# An antibody Fv against a DUF1574 family protein

A histidine on one helix of the target, a DUF1574 family protein from Parabacteroides goldsteinii, lay within reach of both chains of the starting antibody Fv. Lysines, acidic side chains and hydrophobic patches made up much of the remaining site. Nothing here was measured; every structure and outcome was computed.

Target sequence: LETCHRNMIRRWVLSLHKIIQFCEDKQIQLILVTTPTWHSYYEHLDKHQLDQLLSTAKELDNNHENVFYFNFLKDDRFNDNDFKDGDHLSEDGAEKFTKILKDSIKHKLDIEL

Starting Fv: VH: EVQLVESGGGLVQPGGSLRLSCAASGFDVGSSFMHWVRQAPGKGLEWVASIYPSSGYTYYADSVKGRFTISADTSKNTAYLQMNSLRAEDTAVYYCAREDQYSPFSDGALYWGQGTLVTVSS VL: DIQMTQSPSSLSASVGDRVTITCRASQSKGNSVAWYQQKPGKAPKLLIYSASILESGVPSRFSGSRSGTDFTLTISSLQPEDFATYYCQQNLLNTITFGQGTKVEIK

Structure prediction before any mutation:
């Protein structure tokens, strides 16, 4: 089980590198996002695998000029009314997140959307 | 309350070794990025080393590569800097710093401990 | 190699003055610059991150901005407690780079 999870993470990273290279070749900015979840959900996730996934995404941001990672997993602007269940936003929550994400991208990349 | 407490500094002879500790509270070291930054007396800030404990990646400034080793013990919520083959130019206050990965603008902003003094002198 | 060229290296100003400190990055990625205040004998304290976002608890007289690869810290009305050394910082390509510092002295 542990070996299976490590292999899935490795495959995910290898696929992302291909996408990153494609985006670099086309001068496209790549946005990686971890969406918000309710605290009861992320408190039950496998902590080691979660931390590995999040740090790997940050490494991709750090190592590529065209990659920008936004981690909203524990963002406290979201409350239980924003979720339909622990790991899915409600319709209102998704609209709220879309506005927050748009503003975050505009700021970090210094662009208009 | 988030705190970083450095310890292990002191006086050491050139060629000697010293291990610094950074005890963290109020956050998990395993879910953070941890850094060491030093400041020689009367000088500016100089990055020394970084560790991403969850992935195991480590990074070092050229001035310390091969001599210093950064590590973390997540069960003790503590980061370490093992300093070997110390030189007079390593004399500095050594700060432990935390980088949070849960901010949408987590651009390497650092939150600092109080520092511990290392003096390398005959 | 990434360099952060900070200017001026020192300045003297009076209480109430507007103070501007600039860092030029040789290479930058988005708004990924932070500013720190350091008082003598103390650790650096985060003022501004992501070029212009004010850290919680930092007075609103501090602000940050960007123009191209030039990043600016502004103190709109200098107060006696603002006597300190200020550093810009960027984390890029797994390297943390600081400017050389700007010492702000009260006339």
């Amino acid at each position: 089980l542990e070996t299976c999870h490590r292999n899935m993470i490795r495959r995910w990273v290898l696929s992302l590198h291909k996408i990153i290279q494609f985006c670099e070749d086309k001068q496209i900015q790549l946005i990686l996002v971890t969406t918000p979840t309710w605290h009861s959900y992320y408190e039950h996730l496998d902590k080691h695998q979660l931390d590995q996934l999040l740090s790997t995404a940050k490494e991709l941001d750090n190592n590529h000029e065209n990659v920008f990672y936004f981690n909203f997993l524990k963002d406290d602007r979201f409350n239980d009314n924003d979720f339909k269940d622990g790991d899915h936003l409600s319709e209102d929550g998704a609209e709220k997140f879309t506005k927050i994400l748009k503003d975050s991208i505009k700021h970090k990349l210094d662009i208009e959307l | 309350e988030v705190q970083l407490v450095e310890s292990g500094g002191g006086l050491v002879q050139p060629g000697g070794s010293l291990r610094l500790s950074c005890a963290a509270s109020g956050f998990d070291v395993g879910s953070s990025f941890m850094h060491w930054v030093r400041q020689a007396p009367g000088k500016g800030l100089e990055w020394v080393a970084s560790i991403y404990p969850s992935s195991g990646y480590t990074y070092y400034a050229d001035s310390v590569k091969g001599r210093f080793t950064i590590s973390a013990d997540t069960s003790k919520n503590t980061a370490y800097l093992q300093m070997n083959s110390l030189r007079a130019e390593d004399t500095a206050v050594y700060y432990c710093a935390r980088e949070d990965q849960y901010s949408p603008f987590s651009d390497g902003a650092l939150y600092w401990g109080q520092g511990t003094l290392v003096t390398v002198s005959s | 190699d990434i360099q952060m060229t900070q200017s001026p290296s020192s300045l003297s100003a009076s209480v109430g003055d507007r103070v501007t400190i600039t860092c030029r990055a040789s290479q930058s990625k988005g708004n990924s610059v932070a500013w720190y205040q350091q008082k003598p004998g103390k650790a650096p304290k985060l003022l501004i991150y992501s070029a212009s976002i004010l850290e919680s608890g930092v007075p609103s007289r501090f602000s940050g901005s960007r123009s191209g690869t030039d990043f600016t810290l502004t103190i709109s009305s200098l107060q006696p407690e603002d006597f300190a050394t200020y550093y810009c910082q960027q984390n890029l390509l797994n390297t943390i780079t600081f400017g050389q510092g700007t010492k702000v002295e009260i006339k």

Numbering runs sequentially along each chain, not by an antibody scheme. Each variant was built on, and compared with, the best design so far, called the reference.

## The heavy chain along the Lys47 helix

The first variant combined heavy-chain p.Ser31Asn / light-chain p.Ser50Ile. The former serine had hydrogen-bonded to target Lys47 and Asp51, the latter to target His107. The pair had a roughly neutral influence on predicted binding and was dropped. The asparagine kept only the Lys47 bond, while the isoleucine lay against target Lys108, perhaps offsetting the lost bonds.

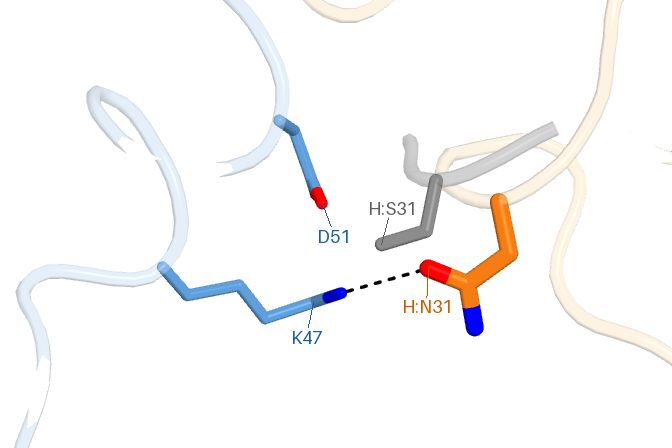
Heavy-chain p.Ser31Asn beside target Lys47 and Asp51, with the old side chain gray, the new one orange and target residues blue. Only one of the repeated predictions is pictured each time, with dashes for its possible hydrogen bonds; only those that persist from model to model count as bonds in the text.

Heavy-chain p.Tyr52Pro/p.Ser106Gly replaced a tyrosine that touched target Glu59 and bonded to Asn62, and a serine whose backbone bonded to target Lys58. Computed affinity about matched the reference, which stood. Proline still touched Glu59, and glycine kept the Lys58 bond, which needed no side chain.

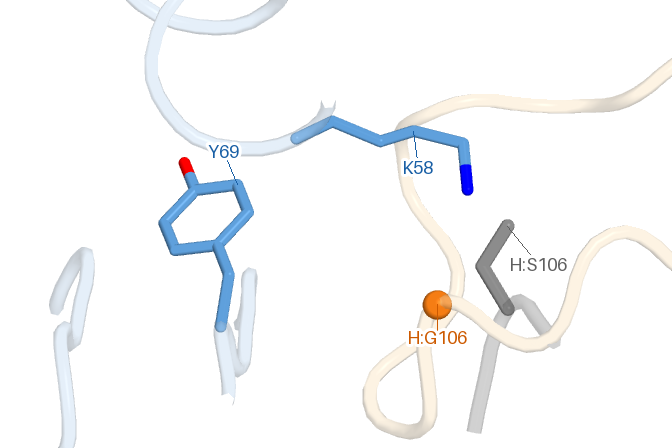
Heavy-chain p.Ser106Gly with target Lys58 and Tyr69.

## CDR-H3 beside Phe72 and His107

In heavy-chain p.Phe105Val/p.Ser106Gly, the same glycine accompanied removal of a ring that had rested on target Ser104, His107 and Lys108. The Fv was expected to bind about as tightly, and the reference stayed. Valine lost that packing but made a backbone hydrogen bond to Lys108, suggesting that the ring was dispensable.

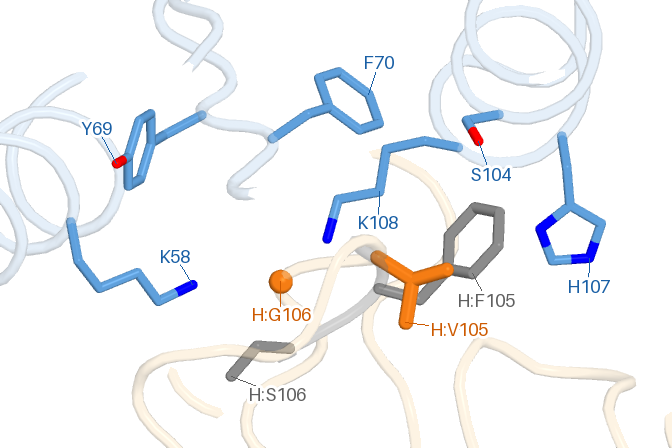
Heavy-chain p.Phe105Val/p.Ser106Gly with target Lys58, Ser104, His107 and Lys108.

Heavy-chain p.Pro104Glu / light-chain p.Gln27Met changed a proline lying on target Phe72 and a glutamine bonded to target Glu65. The predicted outcome was essentially unchanged affinity, and neither was kept. Glutamate retained Phe72, bonded to target Ser104 and formed a salt bridge with Arg77. Its closeness to the like-charged target Asp75, and the lost Glu65 bond, may have cancelled those gains.

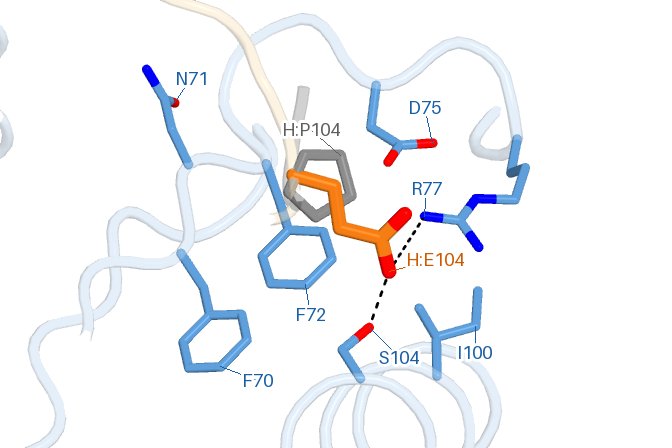
Heavy-chain p.Pro104Glu among target Phe72, Asp75, Arg77 and Ser104.

## The surface around Asp61 and Asn62

Light-chain p.Lys29Gly/p.Gly30Phe altered two neighbours in CDR-L1. The lysine had bonded to the backbone of target Asp61, His64 and Val67, paired with the Asp61 carboxylate and lain against Glu65 and Phe68. The glycine had grazed target Phe68 and Lys108. Here, modelled binding got far worse, and the variant was rejected. No reliable pose emerged. Losing an amino group held by several oxygens was a plausible cause, although the bulky new ring could also have contributed.

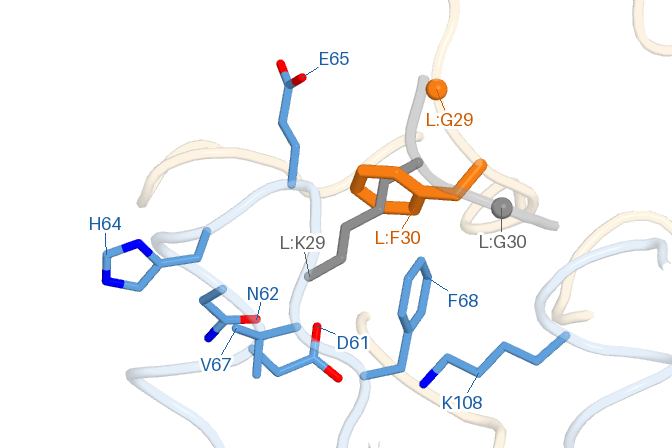
Light-chain p.Lys29Gly/p.Gly30Phe laid onto the reference pose, with target Asp61, His64, Val67 and Phe68.

Heavy-chain p.Phe33Arg/p.Pro104Val replaced a ring resting on target Ser55 and Lys58, and the proline on target Phe72. The pair made predicted binding stronger and became the reference. Valine kept the Phe72 contact, whereas arginine only brushed target Asn62. Nearby, heavy-chain Tyr52 settled against target Lys58 but lost its Asn62 bond. These contacts did not clearly explain the gain.

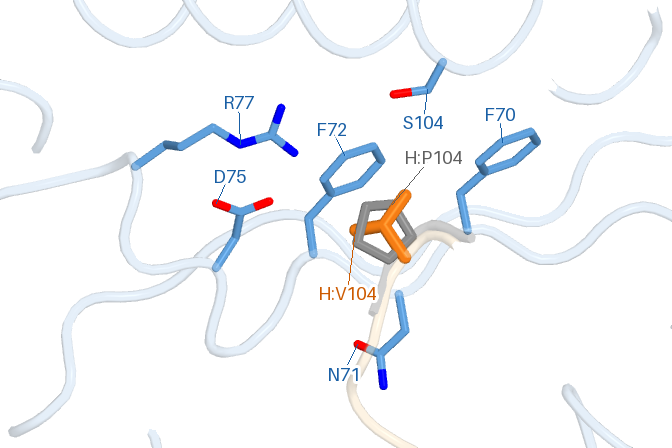
Heavy-chain p.Pro104Val with target Phe70, Asn71 and Phe72.

Light-chain p.Ser52Met/p.Leu93Thr changed a serine at the edge of target His107 and a leucine that touched target Asn63 and bonded backbone to backbone with Asn62. The substitutions were predicted to disfavor binding and were discarded. Methionine reached His107 and threonine kept the backbone bond, but the Asn63 packing vanished, as did a bond from light-chain Asn91 to Asn62. These CDR-L3 losses probably outweighed the added contact.

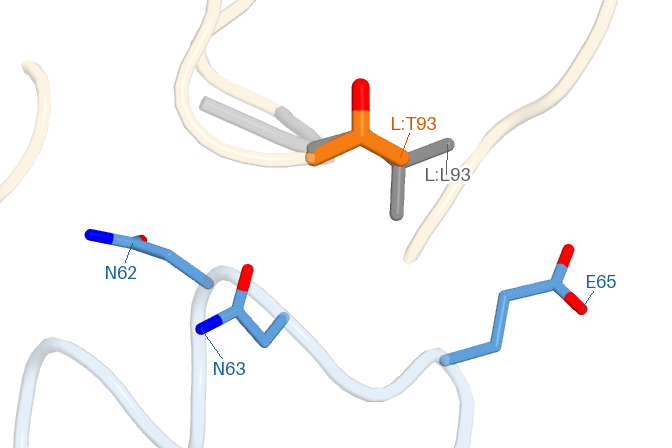
Light-chain p.Leu93Thr with target Asn62, Asn63 and Glu65.

Light-chain p.Lys29Met/p.Ser50Asn exchanged the lysine paired with target Asp61 and the serine bonded to target His107. Computed affinity fell far below that of the reference, which was retained. The complex could not be modelled with confidence. Methionine approximates lysine's length but lacks its charge and hydrogen-bond donors, a likely liability, though the asparagine's share was unknown.

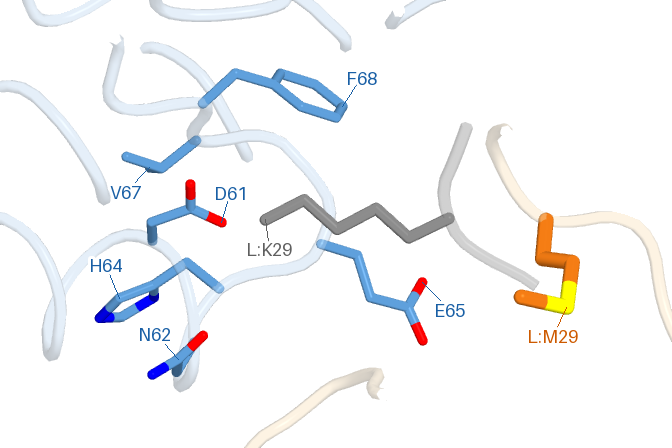
Light-chain p.Lys29Met with target Asp61, His64, Glu65 and Val67.

Heavy-chain p.Ser54His / light-chain p.Lys29Leu replaced a serine touching target Asp51 and Gln52, along with the same lysine. The Fv was expected to bind far less tightly, and the variant was set aside, again without a dependable pose. All three variants lacking the lysine had now fared alike, implicating its polar network, although it was never changed alone.

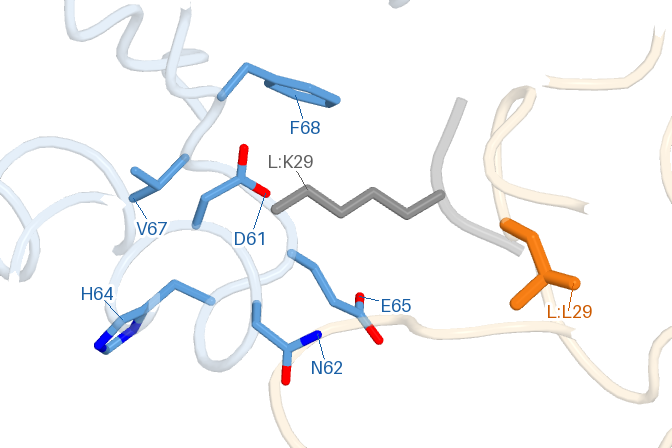
Light-chain p.Lys29Leu laid onto the reference pose, with target Asp61, His64, Val67 and Phe68.

Heavy-chain p.Ser31Met / light-chain p.Asn94Asp changed the serine bonded to target Lys47 and Asp51, and an asparagine bonded to target Asn62 and Asn63. The prediction was a large loss of affinity, so the reference stood. Methionine merely lay against Lys47, while aspartate bonded to Asn62 but lost Asn63, and CDR-H2 shed contacts too. A negative charge near target Glu59 may have been costly, but the two substitutions were not separated.

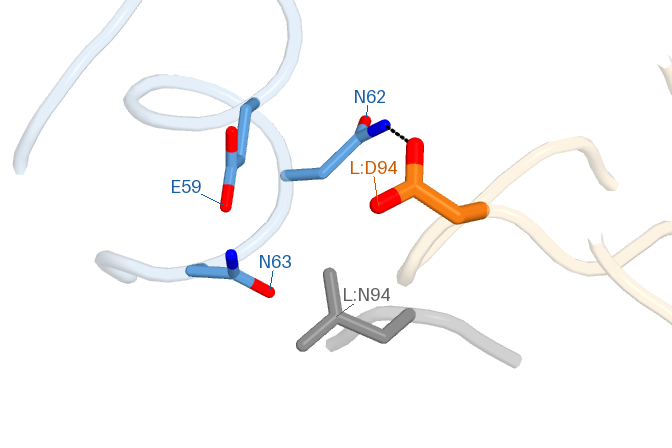
Light-chain p.Asn94Asp with target Glu59, Asn62 and Asn63.

## The helix face from Leu50 to Glu59

In heavy-chain p.Ser55Arg/p.Gln101Leu, the outgoing serine had bonded to the target's own Ser55. The glutamine had touched target Leu54 and Ser55, with a backbone bond to Asn71. With this pair, modelled binding got better, giving a new reference. Arginine lay along target Gln52 and Ser55 and formed a salt bridge with Glu59. Leucine packed against target Ser55 and Lys58 and added a backbone bond to the latter. Charge pairing and nonpolar packing could both have helped.

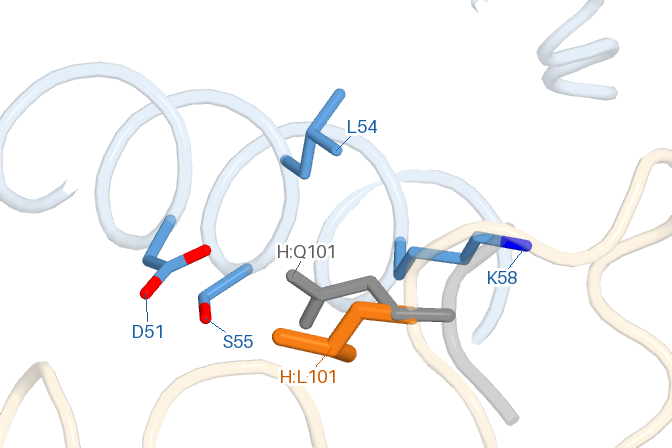
Heavy-chain p.Gln101Leu with target Leu54, Ser55 and Lys58.

Heavy-chain p.Tyr102Trp / light-chain p.Asn91Ile replaced a tyrosine that covered target Leu50, Leu54, Leu73 and Lys74 and bonded to Asp51, and an asparagine bonded to target Asn62. This made predicted binding little different and was not adopted. Tryptophan covered the same patch plus Asn71, and isoleucine leaned on Asn62. Added packing apparently balanced the lost hydrogen bonds.

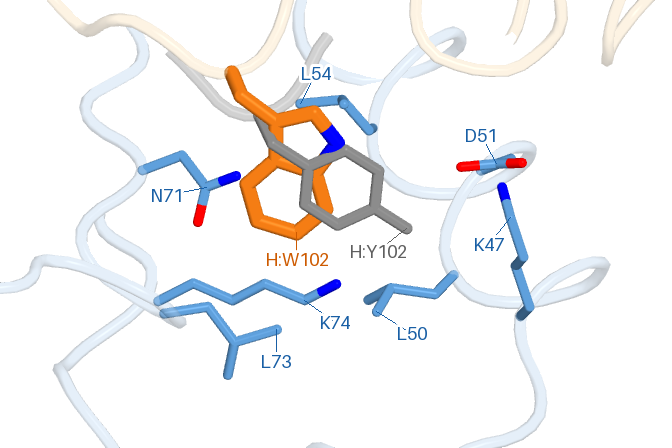
Heavy-chain p.Tyr102Trp with target Leu50, Leu54, Leu73 and Lys74.

Heavy-chain p.Ser54Arg / light-chain p.Leu92Ile changed a serine that touched target Asp51 and bonded to Gln52 and Ser55, and a leucine that scarcely met target Asn62. The computed influence on binding was about neutral, leaving the reference in place. Isoleucine stayed peripheral, while arginine reached target His48 and paired with Asp51. That salt bridge perhaps only repaid the serine's lost bonds.

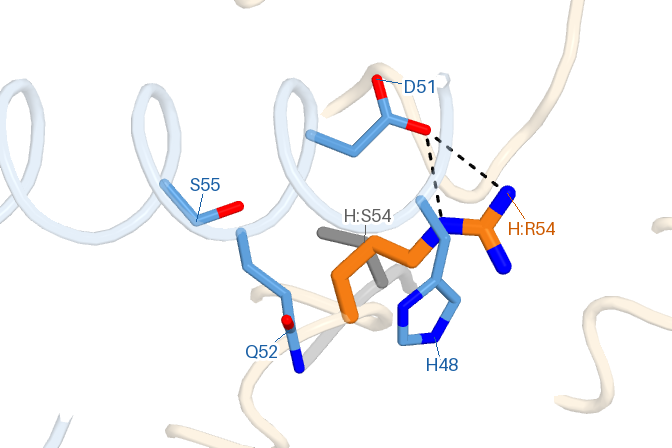
Heavy-chain p.Ser54Arg with target His48, Asp51, Gln52 and Ser55.

## The flanks at Lys108 and Lys47

Light-chain p.Ser32Tyr/p.Ile53Tyr replaced a serine that just reached target Lys108 and an isoleucine resting on target His107. The Fv was expected to bind more tightly, and it became the reference. Light-chain Tyr32 bonded to target Asp61 and packed against Asp61, Phe68 and Lys108, while light-chain Tyr53 kept His107. Heavy-chain Asp107 gained a salt bridge to target Lys58, though it also neared the like-charged Asp61. A ring with a polar tip seemed to suit this mixed surface, but neither tyrosine was tested alone.

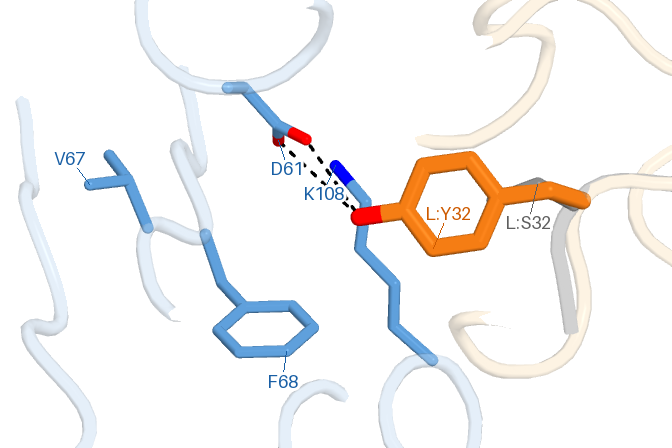
Light-chain p.Ser32Tyr with target Asp61, Phe68 and Lys108.

Heavy-chain p.Ser31Thr/p.Ala109Thr changed the serine bonded to target Lys47 and Asp51, and an alanine without lasting target contact. The Fv was expected to bind about as tightly, and the reference was kept. Heavy-chain Thr31 only skimmed the serine's partners, and heavy-chain Thr109 found no steady partner. As in the first variant, the serine's bonds appeared replaceable.

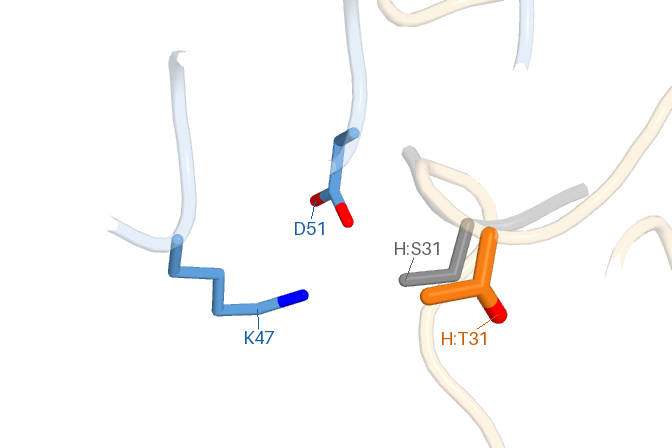
Heavy-chain p.Ser31Thr with target Lys47 and Asp51.

## The whole interface

The best design carried heavy-chain p.Phe33Arg/p.Ser55Arg/p.Gln101Leu/p.Pro104Val and light-chain p.Ser32Tyr/p.Ile53Tyr. It was predicted to bind far better than the starting Fv, with a confidently modelled interface.

Final Fv: VH: EVQLVESGGGLVQPGGSLRLSCAASGFDVGSSRMHWVRQAPGKGLEWVASIYPSRGYTYYADSVKGRFTISADTSKNTAYLQMNSLRAEDTAVYYCAREDLYSVFSDGALYWGQGTLVTVSS VL: DIQMTQSPSSLSASVGDRVTITCRASQSKGNYVAWYQQKPGKAPKLLIYSASYLESGVPSRFSGSRSGTDFTLTISSLQPEDFATYYCQQNLLNTITFGQGTKVEIK

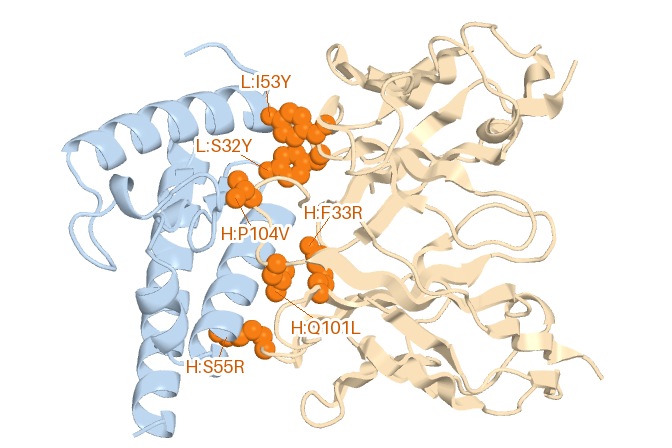
The final complex, with the target pale blue, the Fv pale orange and side chains differing from the start as orange spheres.

The predictions favored keeping lysine at light-chain 29, where it engaged target Asp61 and the nearby backbone, and keeping light-chain Leu93 and Asn94 against target Asn62 and Asn63. Gains came in pairs: light-chain tyrosines at 32 and 53 on target Phe68 and His107; heavy-chain Arg55 and Leu101 along the target helix around Ser55; and heavy-chain Val104 on target Phe72, together with heavy-chain Arg33. Either tyrosine or tryptophan at heavy-chain 102 covered the target's leucine patch.

On this paired evidence, the predictions argued against an uncharged residue at light-chain 29, a small polar one at 93 or an acid at 94. New salt bridges brought no predicted benefit when they displaced several hydrogen bonds, as at heavy-chain 54, or sat beside a like charge, as at heavy-chain 104.